Designing a nanobody against a HigA-family antidote protein, one replacement at a time

The target is an addiction module antidote protein of the HigA family, from Enterobacterales; the sequence here may be a single domain of it. Proteins of this family are the antitoxin half of toxin-antitoxin pairs. The binder is a nanobody of 116 residues. Every structure and every outcome below comes from a structure prediction model, and nothing has been tested in an assay.

Target sequence: MSTEKSEPTTVGEMLNEEFLIPLNISPNELAALMGTSHERIRLIIENGQRLTPEEAMLFSEIFSTDVLFWTRLQKIHDAWASK

The site on the target is mostly helical, with L23, E29, A32, L33, M34, L58, E61, I62 and F63 in helices and I25, G35 and S64 in loops. So it is a greasy surface with acidic residues set into it, chiefly E29 and E61, plus some exposed backbone that can take hydrogen bonds.

Starting nanobody: EVQLVESGGGLVQAGGSLRLSCAASGSISSTTAIGWYRQAPGKQRVVVASITRSGRIGYSNSVKGRFTISRDNAKNTVYLQMNSLKPEDTAVYYCWLISRSLERYWGQGTQVTVSS

The predicted pose of the binder on its target:
Amino acid sequence: MSTEKSEPTTVGEMLNEEFLIPLNISPNELAALMGTSHERIRLIIENGQRLTPEEAMLFSEIFSTDVLFWTRLQKIHDAWASK
Amino acid sequence: EVQLVESGGGLVQAGGSLRLSCAASGSISSTTAIGWYRQAPGKQRVVVASITRSGRIGYSNSVKGRFTISRDNAKNTVYLQMNSLKPEDTAVYYCWLISRSLERYWGQGTQVTVSS
């Protein structure tokens, strides 16, 4: 019955749900931390856009993760989406 | 636990300069990010400037070219040099950091008032 693969978490969903909300960091504040636009953050969170390598490194630094945490999430979602 | 103490605020005329200091009770080199935000009465807080552990710096558009963030890891102190101040810069300025265990800390704030 539950043999269908579900859509994996996007990097934007992970960012928002597991980091921004618990840390009480708004998308606008994150944009300032990264030196980027609020619109860019919105595209990542709401439109599921992929991170650039620089953005993945910034996320890993700000949120104390391995950079591969973010790139693996992208690869998993990319693989799902290509099927 | 980290304690943050801001200093250097005050009253200044438009076009003037102030330098804010933030002394931390623990090592700032182990934090993921540290910086400044400001909050004017009745407004949401705004991150003004930040510096990451690796030294990457971010500024809000409203202060680019006028404000400079720097740090002295040996003194566990972060600075905000504020030049060309405008009345719109009037706010309480808070030093903040994110620890490696993903906890946020703020200082008590220092008032900056810019008169025309």
């Amino acid at each position: 019955m539950s043999t269908e693969k579900s859509e994996p978490t996007t990097v934007g969903e992970m960012l928002n749900e597991e980091f921004l909300i618990p840390l009480n960091i708004s998308p606008n504040e994150l944009a300032a931390l990264m030196g980027t636009s609020h619109e860019r953050i919105r595209l990542i969170i709401e439109n599921g856009q992929r991170l650039t390598p620089e953005e993945a490194m910034l996320f890993s630094e700000i949120f104390s993760t391995d950079v591969l945490f973010w790139t693996r999430l992208q690869k998993i979602h990319d693989a799902w989406a290509s099927k | 636990e980290v304690q943050l103490v801001e200093s250097g605020g005050g009253l200044v005329q438009a076009g003037g300069s102030l330098r804010l200091s933030c002394a931390a009770s623990g090592s700032i080199s182990s934090t993921t990010a540290i910086g400044w935000y400001r909050q004017a009465p009745g407004k949401q807080r705004v991150v003004v400037a930040s510096i990451t552990r690796s030294g990457r710096i971010g500024y809000s558009n409203s202060v680019k070219g006028r404000f400079t963030i720097s740090r002295d890891n040996a003194k566990n102190t972060v600075y905000l040099q504020m030049n060309s101040l405008k009345p719109e810069d009037t706010a309480v300025y808070y030093c903040w950091l994110i620890s490696r265990s993903l906890e946020r800390y703020w200082g008590q704030g220092t008032q900056v008032t810019v008169s025309s």

Binder residues are numbered straight along the chain, not by an antibody scheme. In the starting model, CDR1 contributes T32, which sits by the target's I62 and S64. CDR2 lies along the target's E61 through T52, R53 and S54, while S50 meets L33 and R56 reaches E54 and L58. In CDR3, W96 covers the target's L33, L102 sits against F19 and F63, R100 bonds to S64 through its backbone, and R104 bonds to the backbone of L23 and N24. From the framework, R45 pairs with the target's E29, and V47 rests on E29 and A32. This design is the first baseline.

The first variant is T32V, in CDR1. The binder's T32 hydrogen-bonds to the backbone of the target's I62 and also touches S64. Variant T32V is predicted to behave as a compromised binder. The model gives V32 no settled position at the interface. Valine is about the size of threonine but has no polar group, so a lost hydrogen bond is the likely reason. The baseline keeps T32.

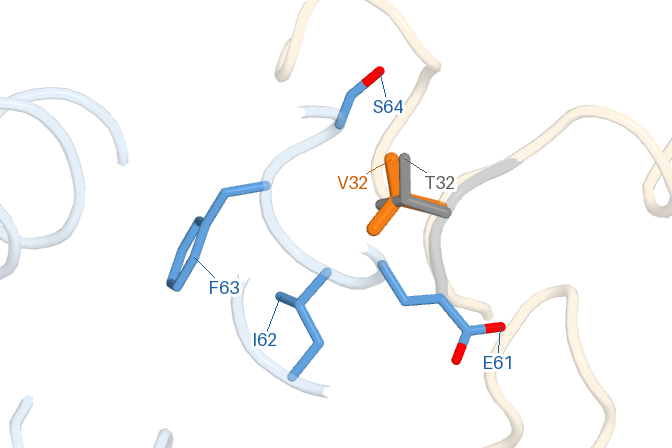
T32V laid onto the earlier design's pose, with the old side chain gray, the new one orange, and the target's E61, I62, F63 and S64 blue. Here and below, any dashes link polar atoms that lie close in one sampled model; the text goes by what most predictions agree on, which may be fewer bonds.

Next is R104F, late in CDR3. R104 uses its side chain to hydrogen-bond to the backbone of the target's L23 and N24. The R104F variant is thought to leave this binder less able to bind the target. F104 has no reliable placement in the model. Phenylalanine is aromatic and cannot hydrogen-bond through its side chain, which probably costs the contact with that backbone. R104 stays.

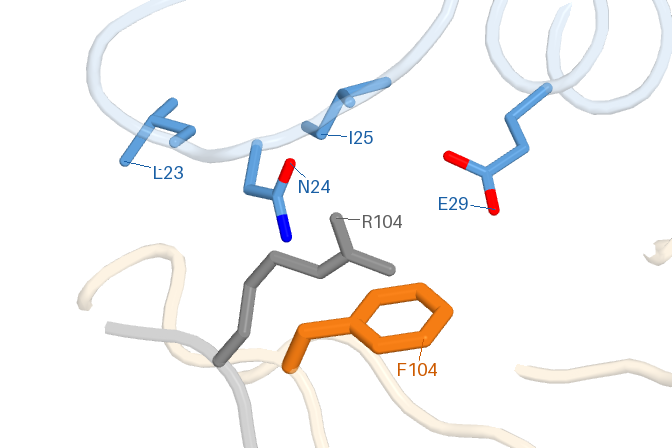
R104F beside the target's L23, N24, I25 and E29.

The third variant returns to CDR1 with T32Y, at the same threonine that bonds to the target's I62 backbone. With the starting design still the baseline, T32Y is predicted to lower affinity for the target. Y32 is not placed with any confidence. Tyrosine keeps a hydroxyl, so polarity alone doesn't account for this; its much larger size is the more likely problem. T32 stays.

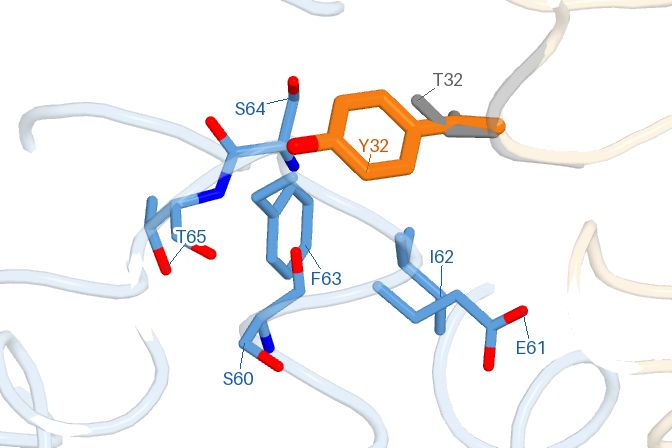
T32Y laid onto the earlier design's pose, with the target's S60, E61, I62, F63, S64 and T65.

R53H is in CDR2. R53 bonds to the target's E61, but through its backbone, so the arginine side chain itself has no listed contact. The binder with R53H is a weaker hit than the baseline, by prediction. H53 cannot be placed reliably. The contacts don't explain why, since any residue here could in principle offer the same backbone. R53 stays.

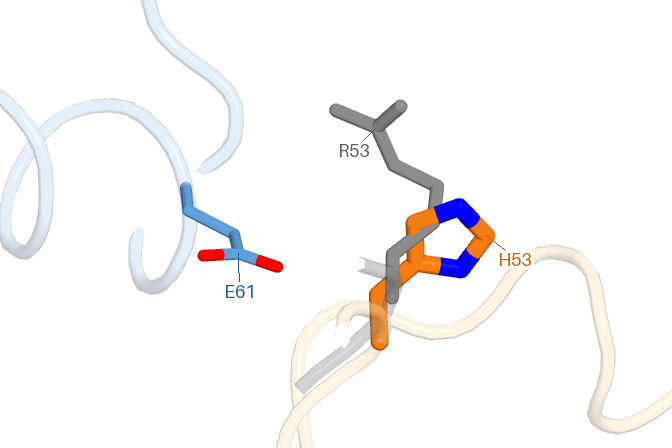
R53H beside the target's E61.

The next variant makes two replacements in CDR2, R53L and R56K. R53 makes the backbone bond to the target's E61, and R56 forms a salt bridge with E54 while resting on L58. Variant R53L, R56K is predicted to behave as a binder equivalent to the baseline. L53 keeps the backbone bond to E61, and K56 keeps both the salt bridge and the contact with L58. Lysine carries the same positive charge as arginine, which fits the unchanged pairing with E54. Neither replacement is carried forward.

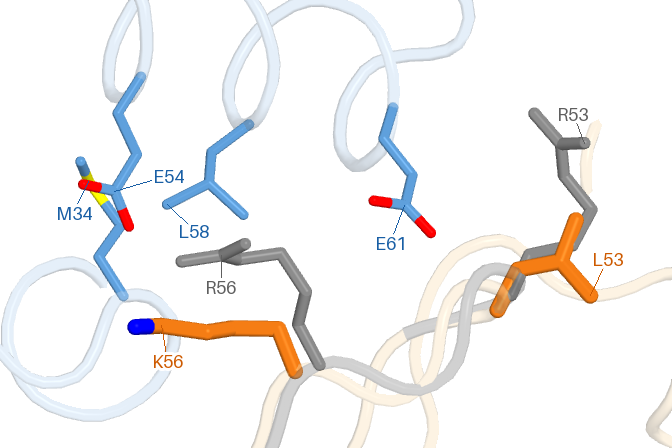
R53L and R56K beside the target's M34, E54, L58 and E61.

Another CDR2 pair follows, R53I and S54K. Both original residues bond to the target's E61 through their backbones, and S54 adds a hydrogen bond from its side chain. The R53I, S54K variant is thought to leave this binder less able to bind the target. Neither I53 nor K54 gets a dependable position. Lysine is far larger than serine and may not fit where S54 sits, but the two changes came together, so the loss can't be pinned on either. Both are dropped.

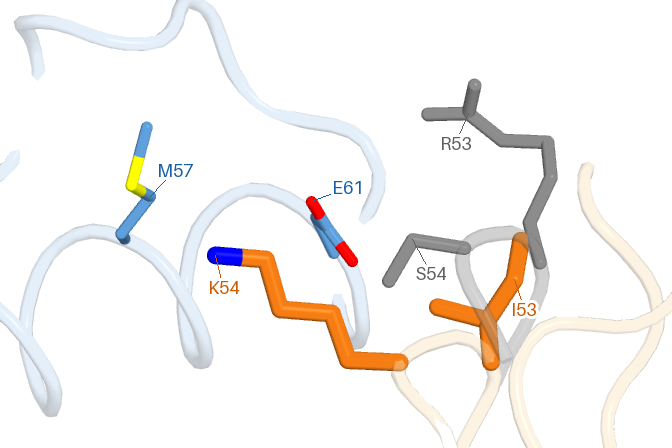
R53I and S54K beside the target's M57 and E61.

R100K is in the middle of CDR3. R100 bonds to the target's S64 through its backbone. With the starting design as the baseline, R100K is predicted to keep affinity at about the same level. K100 only grazes S64, and the backbone bond is no longer seen. The charge is the same as before, and that one bond seems to matter little to the prediction. The baseline keeps R100.

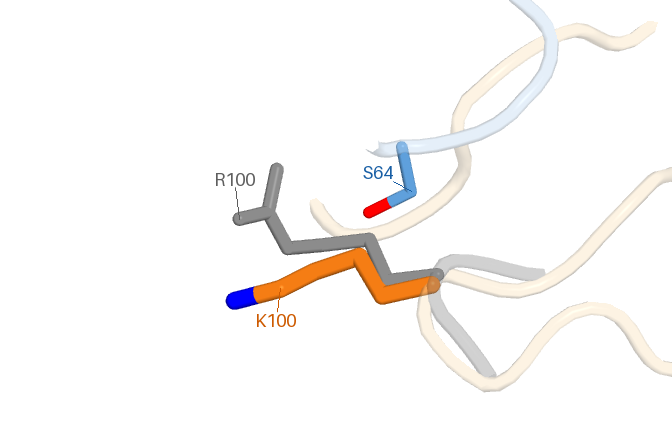
R100K beside the target's S64.

L102E, also in CDR3, puts an acid where L102 lies against two phenylalanines of the target, F19 and F63. The binder with L102E is expected to be a weaker hit than the baseline. E102 has no trustworthy placement. A charged side chain is a poor match for a greasy surface, which is the likely reason. L102 stays.

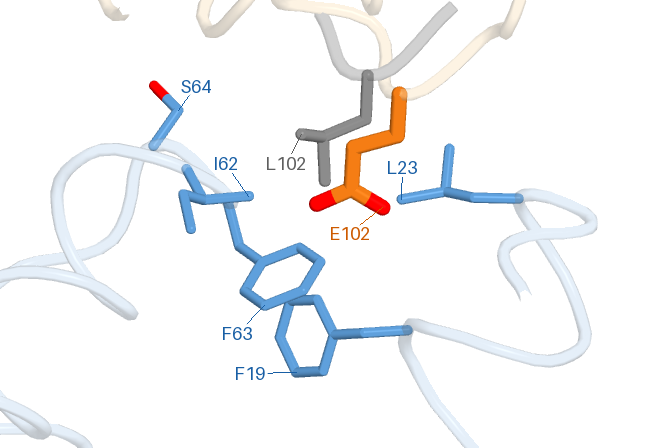
L102E beside the target's F19, L23, I62, F63 and S64.

Position 32 comes up again with T32N. The baseline's T32 hydrogen-bonds to the backbone of the target's I62 and touches I62 and S64. Variant T32N is predicted to behave as a much improved binder. N32 bonds to the backbone of both E61 and I62, rests against both residues, and adds a hydrogen bond to S64. Elsewhere, the binder's L102 now touches S64 too. Asparagine is small and polar, with an amide that can take part in several hydrogen bonds, and that probably suits this spot. T32N is carried forward, and the design containing it is the new baseline.

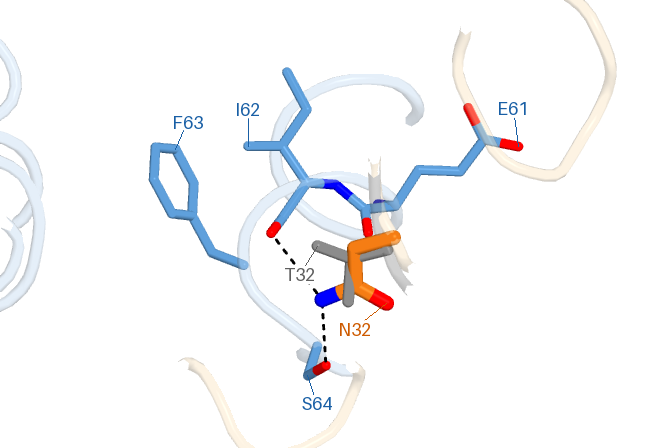
T32N beside the target's E61, I62, F63 and S64.

The next variant combines T52L in CDR2 with I98L in CDR3. T52 hydrogen-bonds to the target's E61, and I98 has only slight contact with I25 and I62. The T52L, I98L variant is thought to leave this binder better able to bind the target. L52 now rests on E61 and I62, while L98 still has only a light touch on I62. Binder Y37 gains a hydrogen bond to the target's E29, and L102 gains contact with L23. In exchange, R45 loses its salt bridge with E29 and its bond to the backbone of N24, and N32 no longer rests on E61. More greasy contact with I62 from L52 may be what helps, but the replacements were made together and can't be credited separately. Both are carried forward into the new baseline.

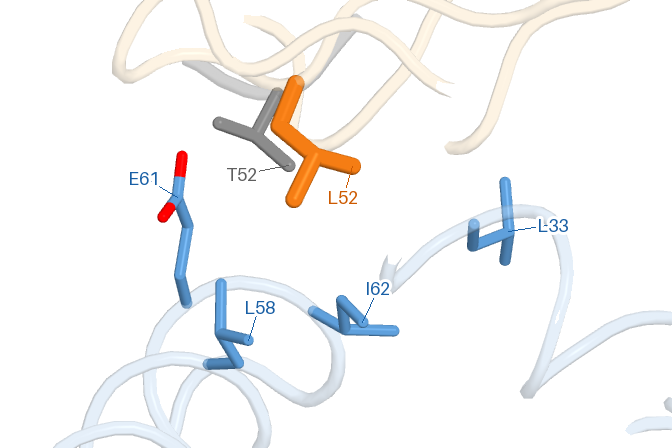
T52L beside the target's L33, L58, E61 and I62.

R104Q goes back to the end of CDR3. In the current baseline, R104 bonds to the backbone of the target's N24 and forms a salt bridge with E29. Against that baseline, R104Q is predicted to raise affinity for the target. Q104 hydrogen-bonds to the backbone of L23, and the salt bridge is gone. Glutamine is polar but uncharged, so it can keep a hydrogen bond here, though the listed contacts don't show why giving up the salt bridge should pay. R104Q is carried forward, joining T32N, T52L and I98L in the baseline.

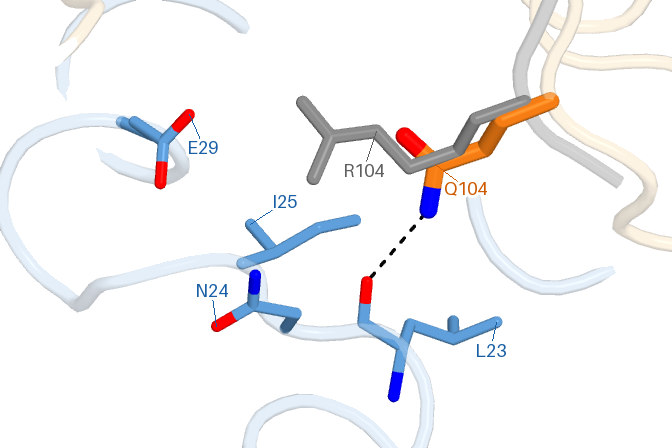
R104Q beside the target's L23, N24, I25 and E29.

N32R tests a long, charged side chain in CDR1. N32 bonds to the backbone of the target's E61 and I62 and to S64. The binder with N32R is a far weaker hit than the baseline, by prediction. R32 is not placed with confidence. Arginine can hydrogen-bond, and an acidic residue is nearby, so its bulk is the likelier trouble. N32 stays.

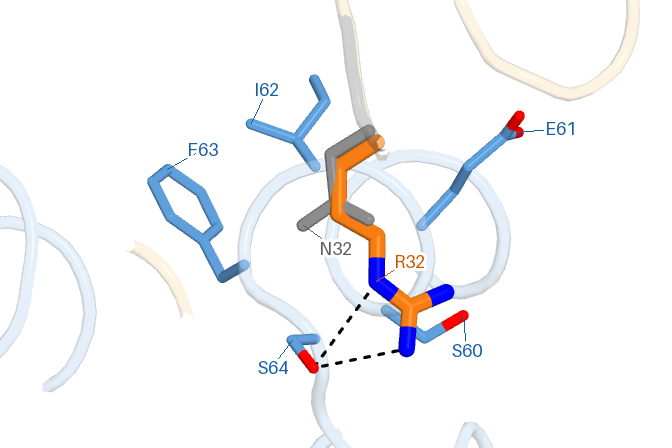
N32R beside the target's S60, E61, I62, F63 and S64.

R100S takes the CDR3 arginine down to a small side chain. R100 again bonds to the target's S64 through its backbone. Variant R100S is predicted to behave as a binder equivalent to the baseline. S100 makes the same backbone bond to S64. The side chain's size and charge appear to count for little here. The baseline keeps R100.

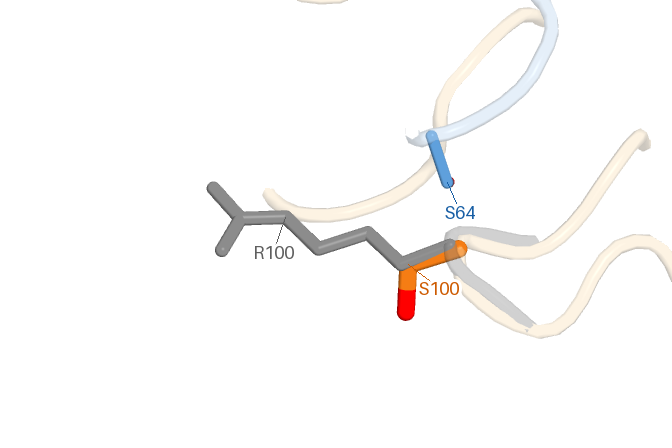
R100S beside the target's S64.

N32I replaces the CDR1 asparagine, with its bonds to E61, I62 and S64 of the target, by a purely greasy residue. The N32I variant is thought to leave this binder far less able to bind the target. I32 has no clear position in the model. Isoleucine can't replace any of the side chain's hydrogen bonds, which is the probable cause. N32 stays.

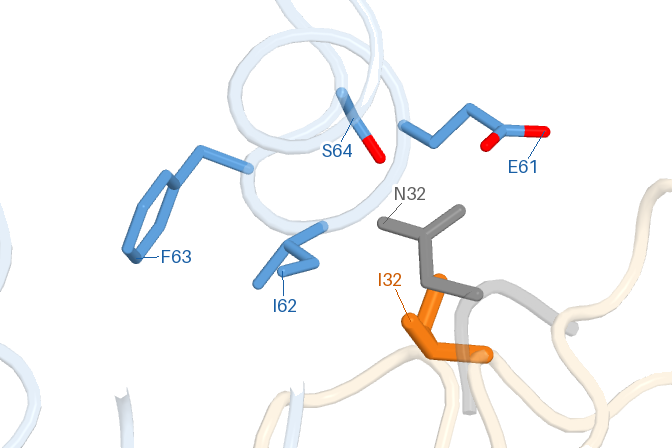
N32I beside the target's E61, I62, F63 and S64.

L98W enlarges a CDR3 residue. L98 rests on the target's I62. With the current design as the baseline, L98W is predicted to lower affinity for the target. W98 touches L23 and I25 and hydrogen-bonds to the backbone of I62, so locally it has more contacts than leucine did. However, the binder's Q104 loses its bond to the backbone of L23. The large aromatic ring may be disturbing its neighbors, and the new contacts evidently don't make up for it. L98 stays.

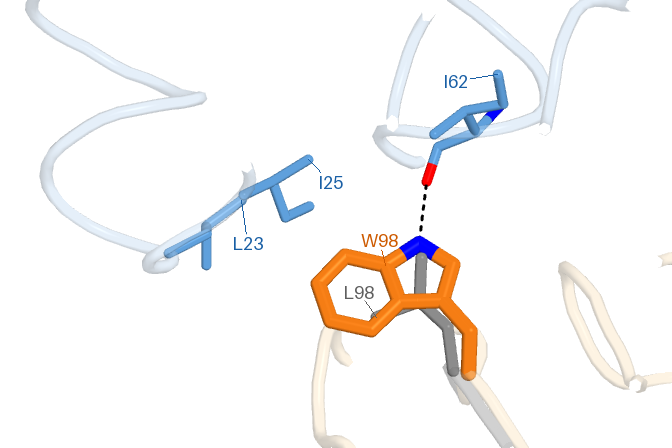
L98W beside the target's L23, I25 and I62.

L102F swaps one greasy CDR3 side chain for another. L102 rests on the target's L23 and F63. The binder with L102F is expected to be a far weaker hit than the baseline. F102 cannot be placed reliably. Since both residues are nonpolar, the difference is more likely one of size and shape than of greasiness. L102 stays.

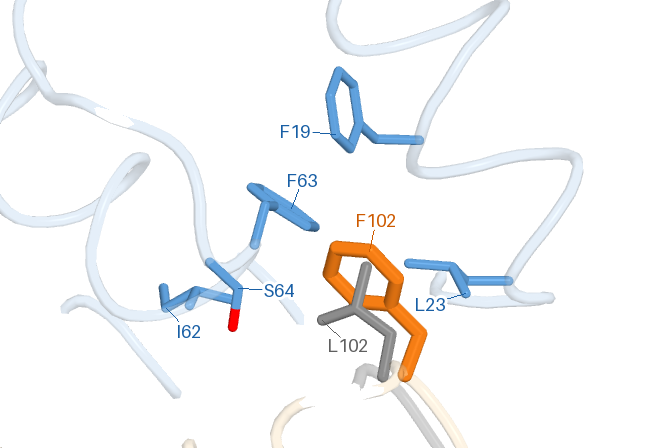
L102F beside the target's F19, L23, I62, F63 and S64.

Y59L lies at the edge of the interface, just after the CDR2 residues that meet E61. Y59 makes only marginal contact with the target's A32. Variant Y59L is predicted to behave as a binder equivalent to the baseline. L59 has the same marginal contact. With so little touching the target, there is little to gain or lose. Y59 stays.

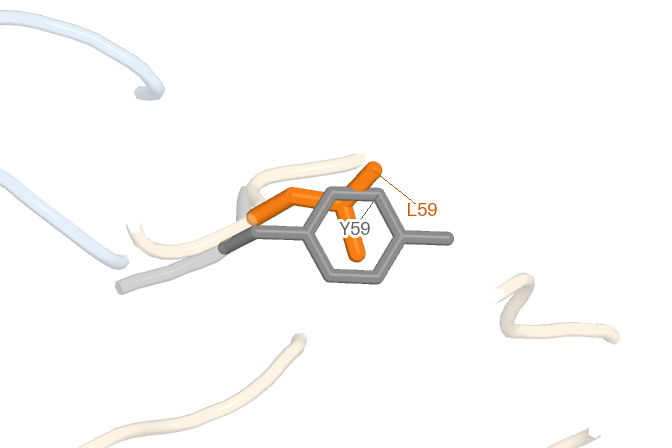
Y59L, with no target residue close enough to be drawn.

T31I sits next to N32 in CDR1, but T31 itself has no steady contact with the target. The T31I variant is thought to leave this binder just as able to bind the target. I31 has no steady contact either, which fits the flat result. T31 stays.

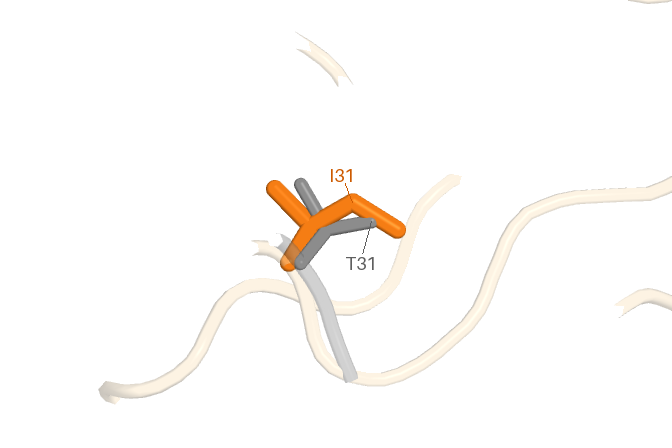
T31I, with no target residue close enough to be drawn.

The best design overall is therefore the baseline with T32N, T52L, I98L and R104Q, and it is predicted to be a far better binder than the starting nanobody.

Final nanobody: EVQLVESGGGLVQAGGSLRLSCAASGSISSTNAIGWYRQAPGKQRVVVASILRSGRIGYSNSVKGRFTISRDNAKNTVYLQMNSLKPEDTAVYYCWLLSRSLEQYWGQGTQVTVSS

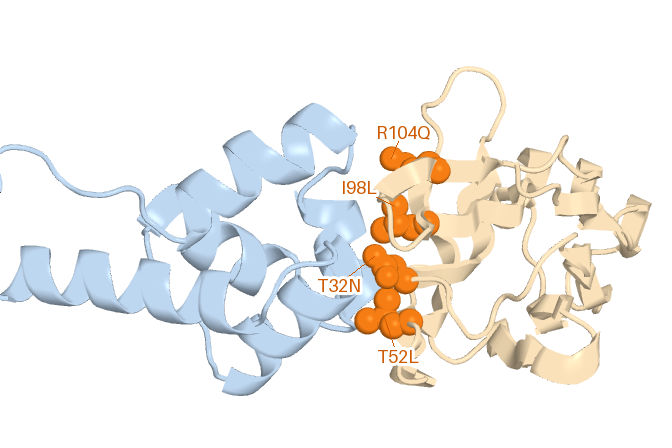
The whole final complex, target pale blue and binder pale orange, with the side chains that differ from the start as orange spheres.

What does this target want from a binder, then? The predictions are most sensitive at position 32, facing the target's E61, I62 and S64. They favor a small side chain that can hydrogen-bond: asparagine is much better than threonine, while valine, isoleucine, tyrosine and arginine all lose. Avoid both greasy and bulky residues there.

Position 102, against L23 and F63, favors leucine. Glutamate and phenylalanine both fare worse, so being nonpolar isn't enough by itself. Position 104, by the backbone of L23, favors a polar side chain: glutamine is predicted to beat arginine, and phenylalanine falls short of it.

Leucines at 52 and 98, near I62, look favorable as a pair, but their shares are unknown. Tryptophan at 98 is disfavored despite its extra contacts. In CDR2, the backbone bonds from 53 and 54 to E61 seem worth keeping. Histidine at 53 is disfavored, leucine there was tolerated alongside R56K, and the loss with R53I and S54K can't be divided between them. A positive charge at 56 is a reasonable choice, though it was only varied together with 53.

Positions 31, 59 and 100 tolerated every replacement tried, so they are the freer places to make changes for other reasons. W96 and V47 cover L33, E29 and A32 in the final model but were never varied, so their importance remains a guess from contacts alone.